Antibody variants against a DUF3168 protein

The target is a DUF3168 domain-containing protein from Bacteroides thetaiotaomicron. Its site is a largely helical surface with adjoining loops, where acidic and basic side chains surround small nonpolar patches. The binder is an antibody Fv. All structures and binding outcomes here are computed predictions, with no experiment behind them.

Target sequence: MSHYEASKEIRGVLLDDASIMEAVGDNVFPLVADEGTEGDYITLQRDGFIQDTTKMGVARRDPYVYVCVVSADSQRSQDIAGLVVKALEGRYTDPEMEIRLEDDTEEYEAGKYIQVMKFLVRL

Starting Fv: VH: QVQLVQSGAEVKKPGASVKVSCKASGYDFTNLALHWVRQAPGQGLEWMGRIYPKNGYTKYAPRLQDRVTMTRDTSTSTVYMELSSLRSEDTAVYYCARARDNMINYWGQGTTVTVSS VL: DVVMTQSPLSLPVTLGQPASISCKSSQSLDDKLGLNRFNWFQQRPGQSPRRLIYEVSNRDSGVPDRFSGSGSGTDFTLKISRVEAEDVGVYYCMQSFKTPHTFGQGTRLEIK

The predicted pose of the binder on its target:
Amino acid sequence: MSHYEASKEIRGVLLDDASIMEAVGDNVFPLVADEGTEGDYITLQRDGFIQDTTKMGVARRDPYVYVCVVSADSQRSQDIAGLVVKALEGRYTDPEMEIRLEDDTEEYEAGKYIQVMKFLVRL
Amino acid sequence: QVQLVQSGAEVKKPGASVKVSCKASGYDFTNLALHWVRQAPGQGLEWMGRIYPKNGYTKYAPRLQDRVTMTRDTSTSTVYMELSSLRSEDTAVYYCARARDNMINYWGQGTTVTVSS
Amino acid sequence: DVVMTQSPLSLPVTLGQPASISCKSSQSLDDKLGLNRFNWFQQRPGQSPRRLIYEVSNRDSGVPDRFSGSGSGTDFTLKISRVEAEDVGVYYCMQSFKTPHTFGQGTRLEIK
Repeated sequence: MSHYEASKEIRGVLLDDASIMEAVGDNVFPLVADEGTEGDYITLQRDGFIQDTTKMGVARRDPYVYVCVVSADSQRSQDIAGLVVKALEGRYTDPEMEIRLEDDTEEYEAGKYIQVMKFLVRL
Repeated sequence: QVQLVQSGAEVKKPGASVKVSCKASGYDFTNLALHWVRQAPGQGLEWMGRIYPKNGYTKYAPRLQDRVTMTRDTSTSTVYMELSSLRSEDTAVYYCARARDNMINYWGQGTTVTVSS
Repeated sequence: DVVMTQSPLSLPVTLGQPASISCKSSQSLDDKLGLNRFNWFQQRPGQSPRRLIYEVSNRDSGVPDRFSGSGSGTDFTLKISRVEAEDVGVYYCMQSFKTPHTFGQGTRLEIK
């Protein structure tokens, strides 16, 4: 699997997760939410990668994907972020990958609480 | 092999309810949503809703939400669709279907429900 | 609701000839991450529907290479390069981009 496809795979996992779909419904968007979106939502963005270098050159490139949970309610944003971590972390076989949370931060902008989660996708 | 095996044909009177079962096998039942789609005689396909077996969460088509109920039994890997207050226009073949990424990829054999006055 | 409009609704075709079915959505189904939730299904007489094409252009397992899908935005096409007798049936497009998920009206393919 190409490291350019990591965001697509993560979005697919979220769309299949029962708890995520209960919490935000179809509000899982690439980059920015659709205009006029009501309620809480999730956005995804690929940001960079790390390289694992061997004696035979670059063995793999492991992308970072940022997943952001946006809510007008601070506790709600934190609760949904917990569901995201639980839905994403682990090992997968189709495609073969491992997803780990590496960092999270909280931001506040324009009346919204934003949980910013940085996931490493090991290919 | 993935299998979705549905309960047998039903004949009902207007105003009654019907409950159709769909038993899944060949995959982890809790990992993927199951949808219900119906097809009236000689007509196209109508999406009725979906259920997520892991937690029982449902999403129904707005046109049917007042009359449809979907449930699951994880111990038997079975989902159920119940349609109440039946009318003659509810006569149809009812399909369960499995989805991945919200895209249906496998269909049951269908269950004919006939509502006759 | 996203409305899916198929044309033609009836498609008589001579064996061995190509066939083309159009499906138009009332709003764009584009996804910047490439997860386009647009599919084609085939329903042979007396059978359950079967998925032919997923994500606009990917043939499902066991689907002959004479079937192909294409399109983007609001305009999608299913093509059969050489129609065979077993291709008789009704073809449906479907979007699962937004709930309620919706199908086209169906295109009945018949051998003339």

The prefixes H: and L: mark the binder's heavy and light chains, and residues without a prefix belong to the target. Numbering runs sequentially along each chain and follows no antibody scheme.

At the start, CDR-H2 lies against Ala18, Met21 and Glu22 and forms a salt bridge with Asp26. CDR-H3 meets Gly12 and Asp16, while the light chain covers Ser7, Lys8, Arg11 and Pro30. Each mutant is built from and compared with the reference, the best design so far, which is initially the starting Fv.

Would H:Y52F with H:N55S, both in CDR-H2, help or hurt the predicted interaction?

Result: They hurt it badly. In the reference, H:Tyr52 rests against Ala18 and Met21, and H:Asn55 hydrogen bonds to Glu22 and the Ala18 backbone. The mutant cannot be placed reliably on the target. Serine may be too short to make the bonds of the asparagine amide, but the tyrosine hydroxyl disappears too, so the cause is not isolated.

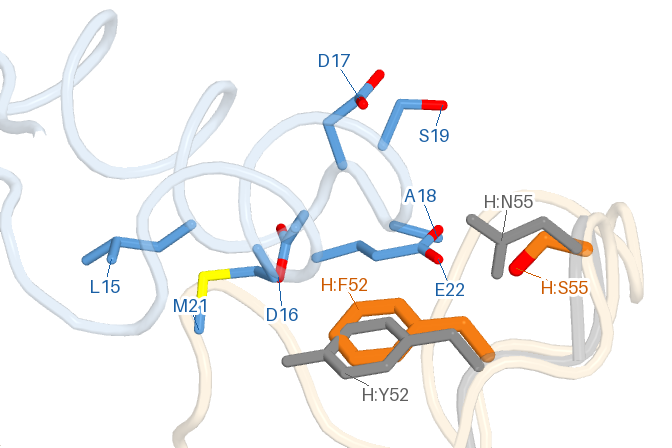
H:Y52F and H:N55S near Ala18, Met21 and Glu22, with old side chains gray, new ones orange and target residues blue. In every panel, a dashed line is a polar contact in that particular model; a bond that most other predictions lack is treated as absent in the text.

Rank L:F97D with L:H101F, both in CDR-L3, against the reference: which is predicted to bind more strongly?

Result: The mutant is predicted to be stronger and becomes the reference. Neither old residue has a steady target contact, and afterwards L:Asp97 only grazes Arg11 while L:Phe101 still has none. Elsewhere, H:Arg100 gains a salt bridge with Asp94, H:Tyr52 meets Asp16, L:Arg37 settles against Arg11, and H:Asp101 no longer crowds the like charge of Asp16. The benefit may come indirectly from how the loops sit, and neither replacement can be credited alone.

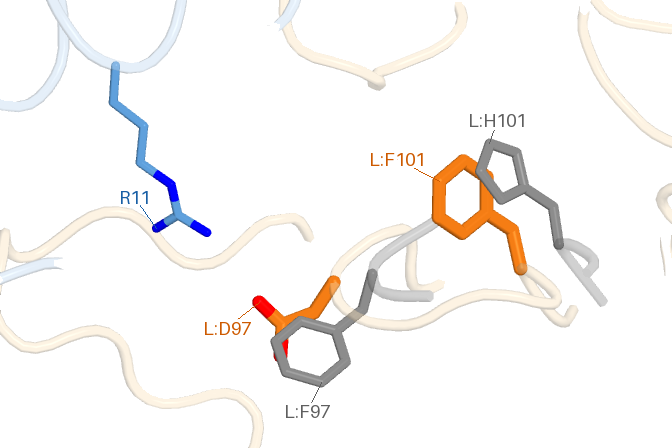
L:F97D and L:H101F, shown with Arg11.

Does H:R100Y, in CDR-H3, reduce predicted binding?

Result: Yes, predicted binding falls sharply. H:Arg100 holds Asp94 through packing, a salt bridge and a hydrogen bond to its backbone. With tyrosine, no dependable bound arrangement emerges. A neutral ring is probably a poor substitute for a long, positive side chain reaching this acidic loop residue.

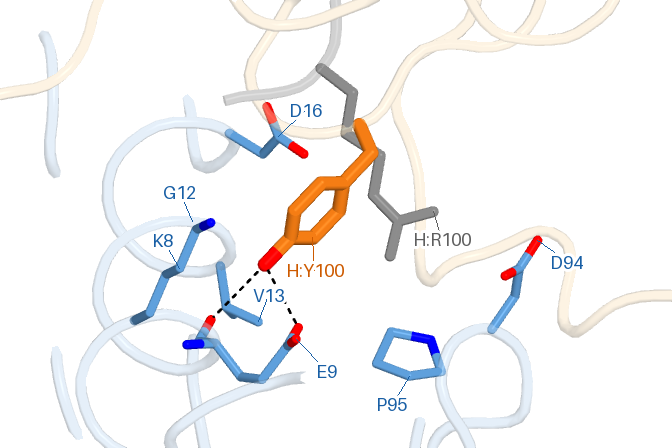
H:R100Y, shown with Asp16, Asp94 and Pro95.

Consider L:K32T in CDR-L1 with L:D97Y in CDR-L3. Do they raise, lower or preserve modelled binding?

Result: They lower it greatly in the model. L:Lys32 lies along Pro30 and Leu31, whereas the shorter threonine scarcely reaches Pro30. L:Tyr97 only brushes Arg11 and Asp34. Farther off, H:Arg100 loses its polar bonds to Asp94, L:Arg37 stops packing against Arg11, and H:Asp101 again approaches the charge of Asp16. Both lost local packing and a wider shift may contribute.

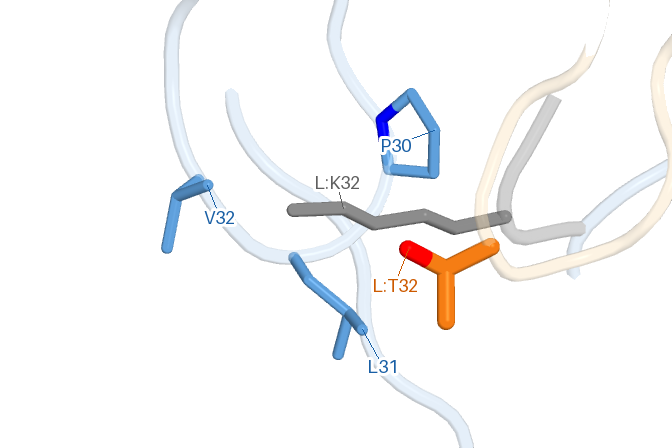
L:K32T beside Pro30, Leu31 and Val32.

Is the H:Y57L mutant predicted to bind more tightly than the reference does?

Result: No, it is predicted to bind less tightly. At this CDR-H2 position, tyrosine and leucine both contact Met21 and Glu22, so the partners alone do not explain the drop. A broad, flat ring may cover them better than a branched side chain.

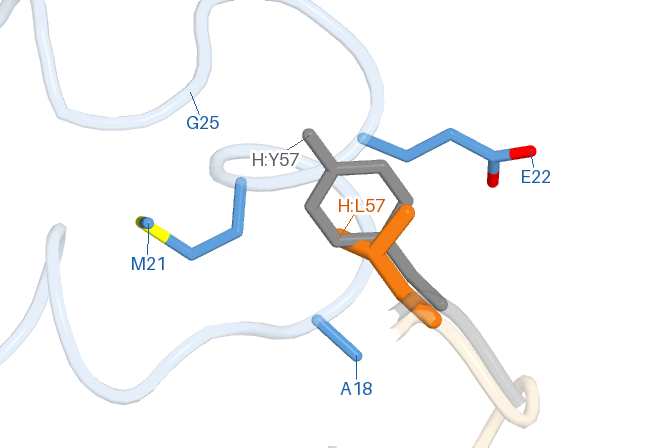
H:Y57L beside Met21 and Glu22.

Is H:Y52H with L:K32Y expected to increase affinity?

Result: Yes, an increase is expected, and this mutant becomes the reference. H:His52 keeps the contacts with Ala18 and Met21, gives up packing against Asp16, and hydrogen bonds to the backbone of Asp16 instead of Leu15. L:Tyr32 covers Pro30 and Leu31, as lysine does. New packing joins H:Arg50 to Met21, H:Lys54 to Ala18 and L:Asp31 to Pro30. The smaller histidine may let CDR-H2 sit closer, and aromatic rings often suit proline, but the two effects cannot be separated.

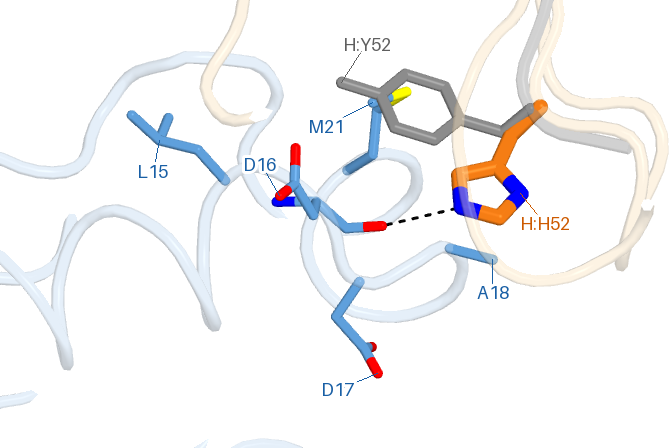
H:Y52H among Leu15, Asp16, Ala18 and Met21.

Would L:Y32R help or hurt the predicted interaction?

Result: Neither, really; the prediction is about the same, and the reference keeps tyrosine. In place of a ring against Pro30 and Leu31, arginine lies along Leu31 and Val32, hydrogen bonds to the Pro30 and Val32 backbones, and forms a salt bridge with Asp34. L:Asp31 loses touch with Pro30. The cost of ordering a flexible, charged side chain and stripping away its water may offset the added bonds.

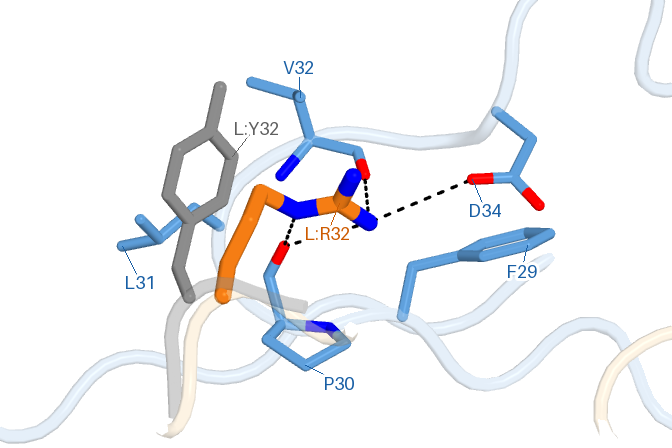
L:Y32R, shown with Pro30, Leu31, Val32 and Asp34.

Rank H:Y57K against the reference: which is predicted to bind more strongly?

Result: The reference has the stronger predicted binding. Lysine still contacts Met21 and Glu22, but forms no salt bridge with the glutamate despite its opposite charge. As with leucine, the loss suggests that the shape of the tyrosine ring matters.

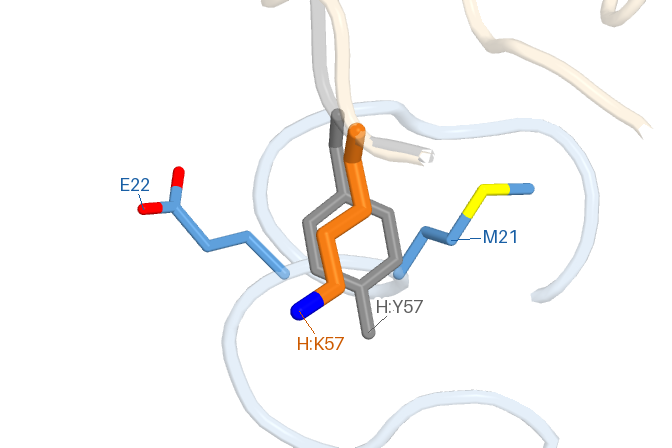
H:Y57K beside Met21 and Glu22.

Does H:R50Y with H:Y57R reduce predicted binding?

Result: Yes, the predicted reduction is large. In the reference, both CDR-H2 residues touch Met21, H:Tyr57 also covers Glu22, and H:Arg50 pairs with Asp26. The mutant has no trustworthy placement, so its contacts are unknown. Removing the salt bridge and the H:Tyr57 ring together plausibly undermines this side of the interface.

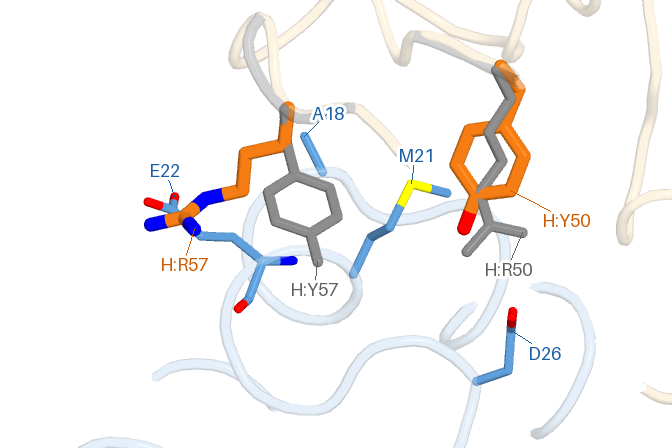
H:R50Y and H:Y57R overlaid on the reference pose, with Met21, Glu22 and Asp26.

Consider L:G34D in CDR-L1 with L:K98S in CDR-L3. Do they raise, lower or preserve modelled binding?

Result: Modelled binding is roughly preserved, and the reference stays unchanged. Neither L:Gly34 nor L:Asp34 engages the target steadily, and serine removes only a glancing contact between L:Lys98 and the target's Asp34. Both positions seem to contribute little in this design.

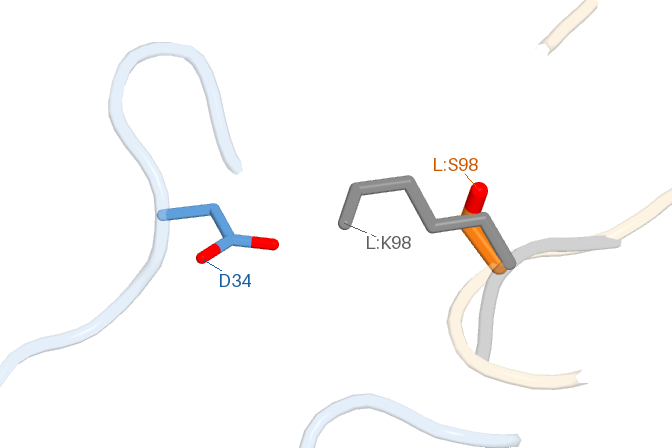
L:K98S, shown with the target's Asp34.

Is the mutant with H:H52Y and H:N55S predicted to bind more tightly than the reference does?

Result: No, predicted binding is far weaker. In the reference, H:His52 bonds to the Asp16 backbone and H:Asn55 to Ala18 and Glu22, while the mutant finds no reliable fit. Earlier references accommodate H:Tyr52, and both mutants carrying H:Ser55 fare very poorly. This points to loss of the asparagine, although that replacement is never tested alone.

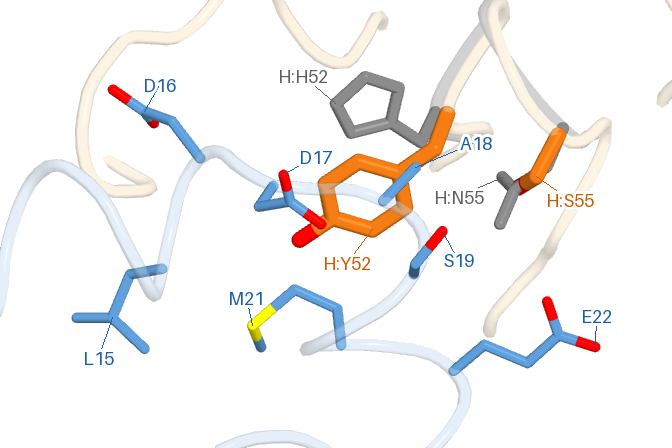
H:H52Y and H:N55S near Asp16, Ala18, Met21 and Glu22.

Is H:Y57D with L:R37D expected to increase affinity?

Result: No; a large decrease is expected. In CDR-L1, L:Asp37 turns a like-charge encounter with Arg11 into a salt bridge, but L:Asp31 loses its own bridge to that arginine. H:Asp57 gives up Met21 and puts an acid against Glu22. H:Arg50 and H:Asn102 both lose their bonds to Asp26, and H:Asp101 crowds Asp16 again. One attractive charge pair apparently cannot repay losses across the site.

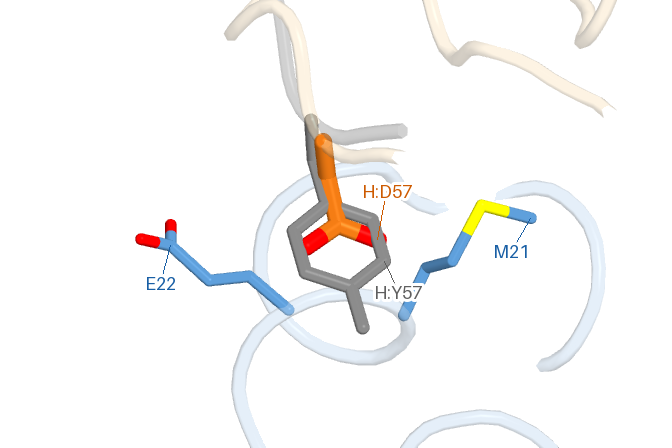
H:Y57D beside Met21 and Glu22.

Would H:D101Y, in CDR-H3, help or hurt the predicted interaction?

Result: It is predicted to help, and the mutant becomes the reference. H:Asp101 rests on Gly12 and uses its backbone to hydrogen bond with Asp16. Tyrosine keeps these contacts, adds packing against Glu9 and Asp16, and hydrogen bonds to Glu9. Glycine leaves room on the helix for a ring, and removing a negative charge between two acids probably helps too. The gain comes despite lost packing of L:Asp31 with Pro30 and L:Arg37 with Arg11.

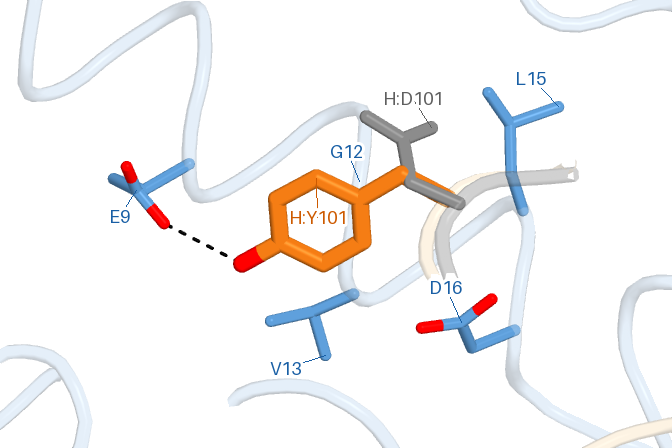
H:D101Y among Glu9, Gly12 and Asp16.

Rank H:Y101W with L:D97E against the reference: which is predicted to bind more strongly?

Result: The reference is predicted to bind more strongly. Tryptophan retains packing with Glu9 and Gly12 and the backbone bond to Asp16, but loses the Glu9 hydrogen bond and the Asp16 packing. L:Glu97 trades a like-charge approach to Asp34 for a salt bridge with Arg11, and L:Asp31 regains Pro30. Since those light-chain changes look favorable, losing tyrosine is the likelier cause, though the paired replacements leave this open.

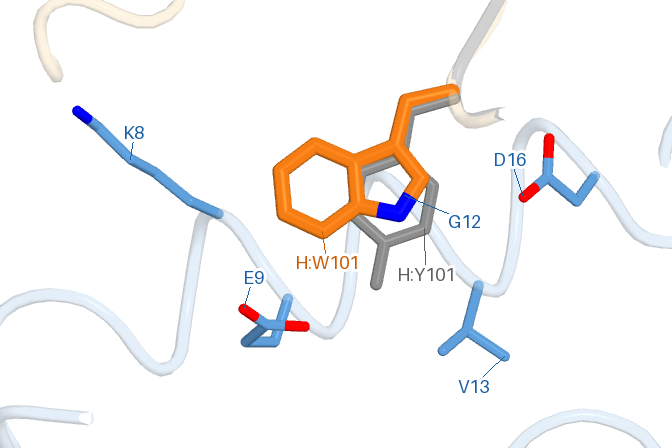
H:Y101W among Glu9, Gly12 and Asp16.

Does L:D31L, in CDR-L1, reduce predicted binding?

Result: Yes, predicted binding drops. Aspartate forms a salt bridge with Arg11, whereas leucine leans on Pro30. The charge pair appears to be worth more than this nonpolar contact, even though H:Arg100 recovers a salt bridge with Asp94.

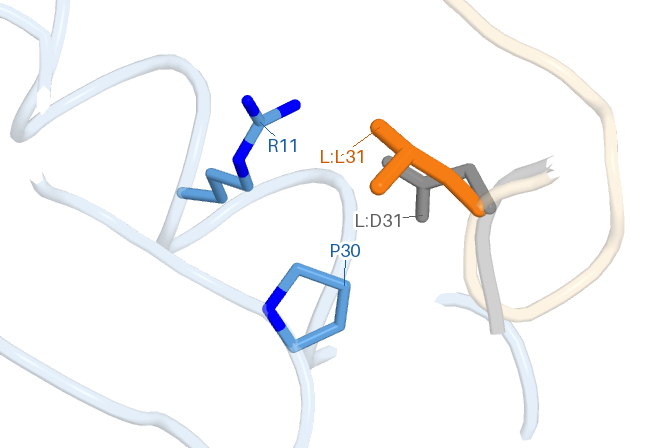
L:D31L, shown with Arg11 and Pro30.

The best design overall is the reference that carries H:Y52H, H:D101Y, L:K32Y, L:F97D and L:H101F. Its predicted binding is far better than that of the starting Fv, and its interface is modelled with confidence.

Final Fv: VH: QVQLVQSGAEVKKPGASVKVSCKASGYDFTNLALHWVRQAPGQGLEWMGRIHPKNGYTKYAPRLQDRVTMTRDTSTSTVYMELSSLRSEDTAVYYCARARYNMINYWGQGTTVTVSS VL: DVVMTQSPLSLPVTLGQPASISCKSSQSLDDYLGLNRFNWFQQRPGQSPRRLIYEVSNRDSGVPDRFSGSGSGTDFTLKISRVEAEDVGVYYCMQSDKTPFTFGQGTRLEIK

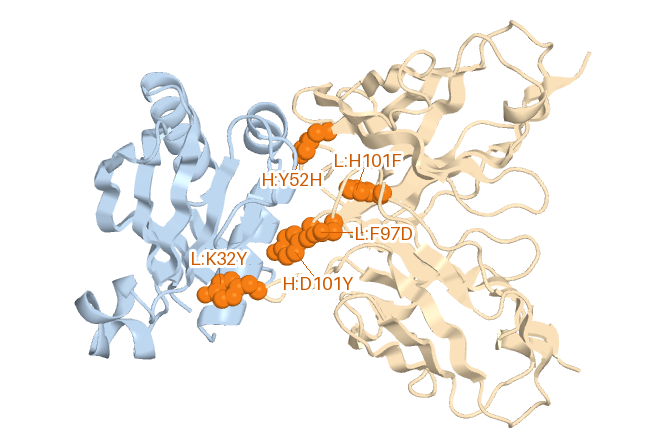
The whole final complex, with the target pale blue, the binder pale orange and side chains that differ from the start as orange spheres.

Against this target, the predictions favor a CDR-H2 that covers Ala18 and Met21 and bonds to the polar groups around them. That means a positive H:Arg50 for Asp26, a compact hydrogen-bonding ring in H:His52, the amide of H:Asn55 and the broad ring of H:Tyr57. Of these, only H:Tyr57 is tested alone. In CDR-H3, they favor H:Arg100 reaching Asp94 and H:Tyr101 lying over Gly12 while bonding to Glu9.

On the light chain, the predictions favor an acidic L:Asp31 facing Arg11 and a large side chain, L:Tyr32 or L:Arg32, along Pro30 and Leu31. L:Asp97 and L:Phe101 are favored as a pair despite little direct contact. The changes to avoid are shortening H:Asn55, exchanging the H:Tyr57 ring for an aliphatic or charged side chain, and removing the charged partners of Arg11, Asp26 or Asp94. An added salt bridge does not ensure better predicted binding, so each should be weighed against the contacts that go with it.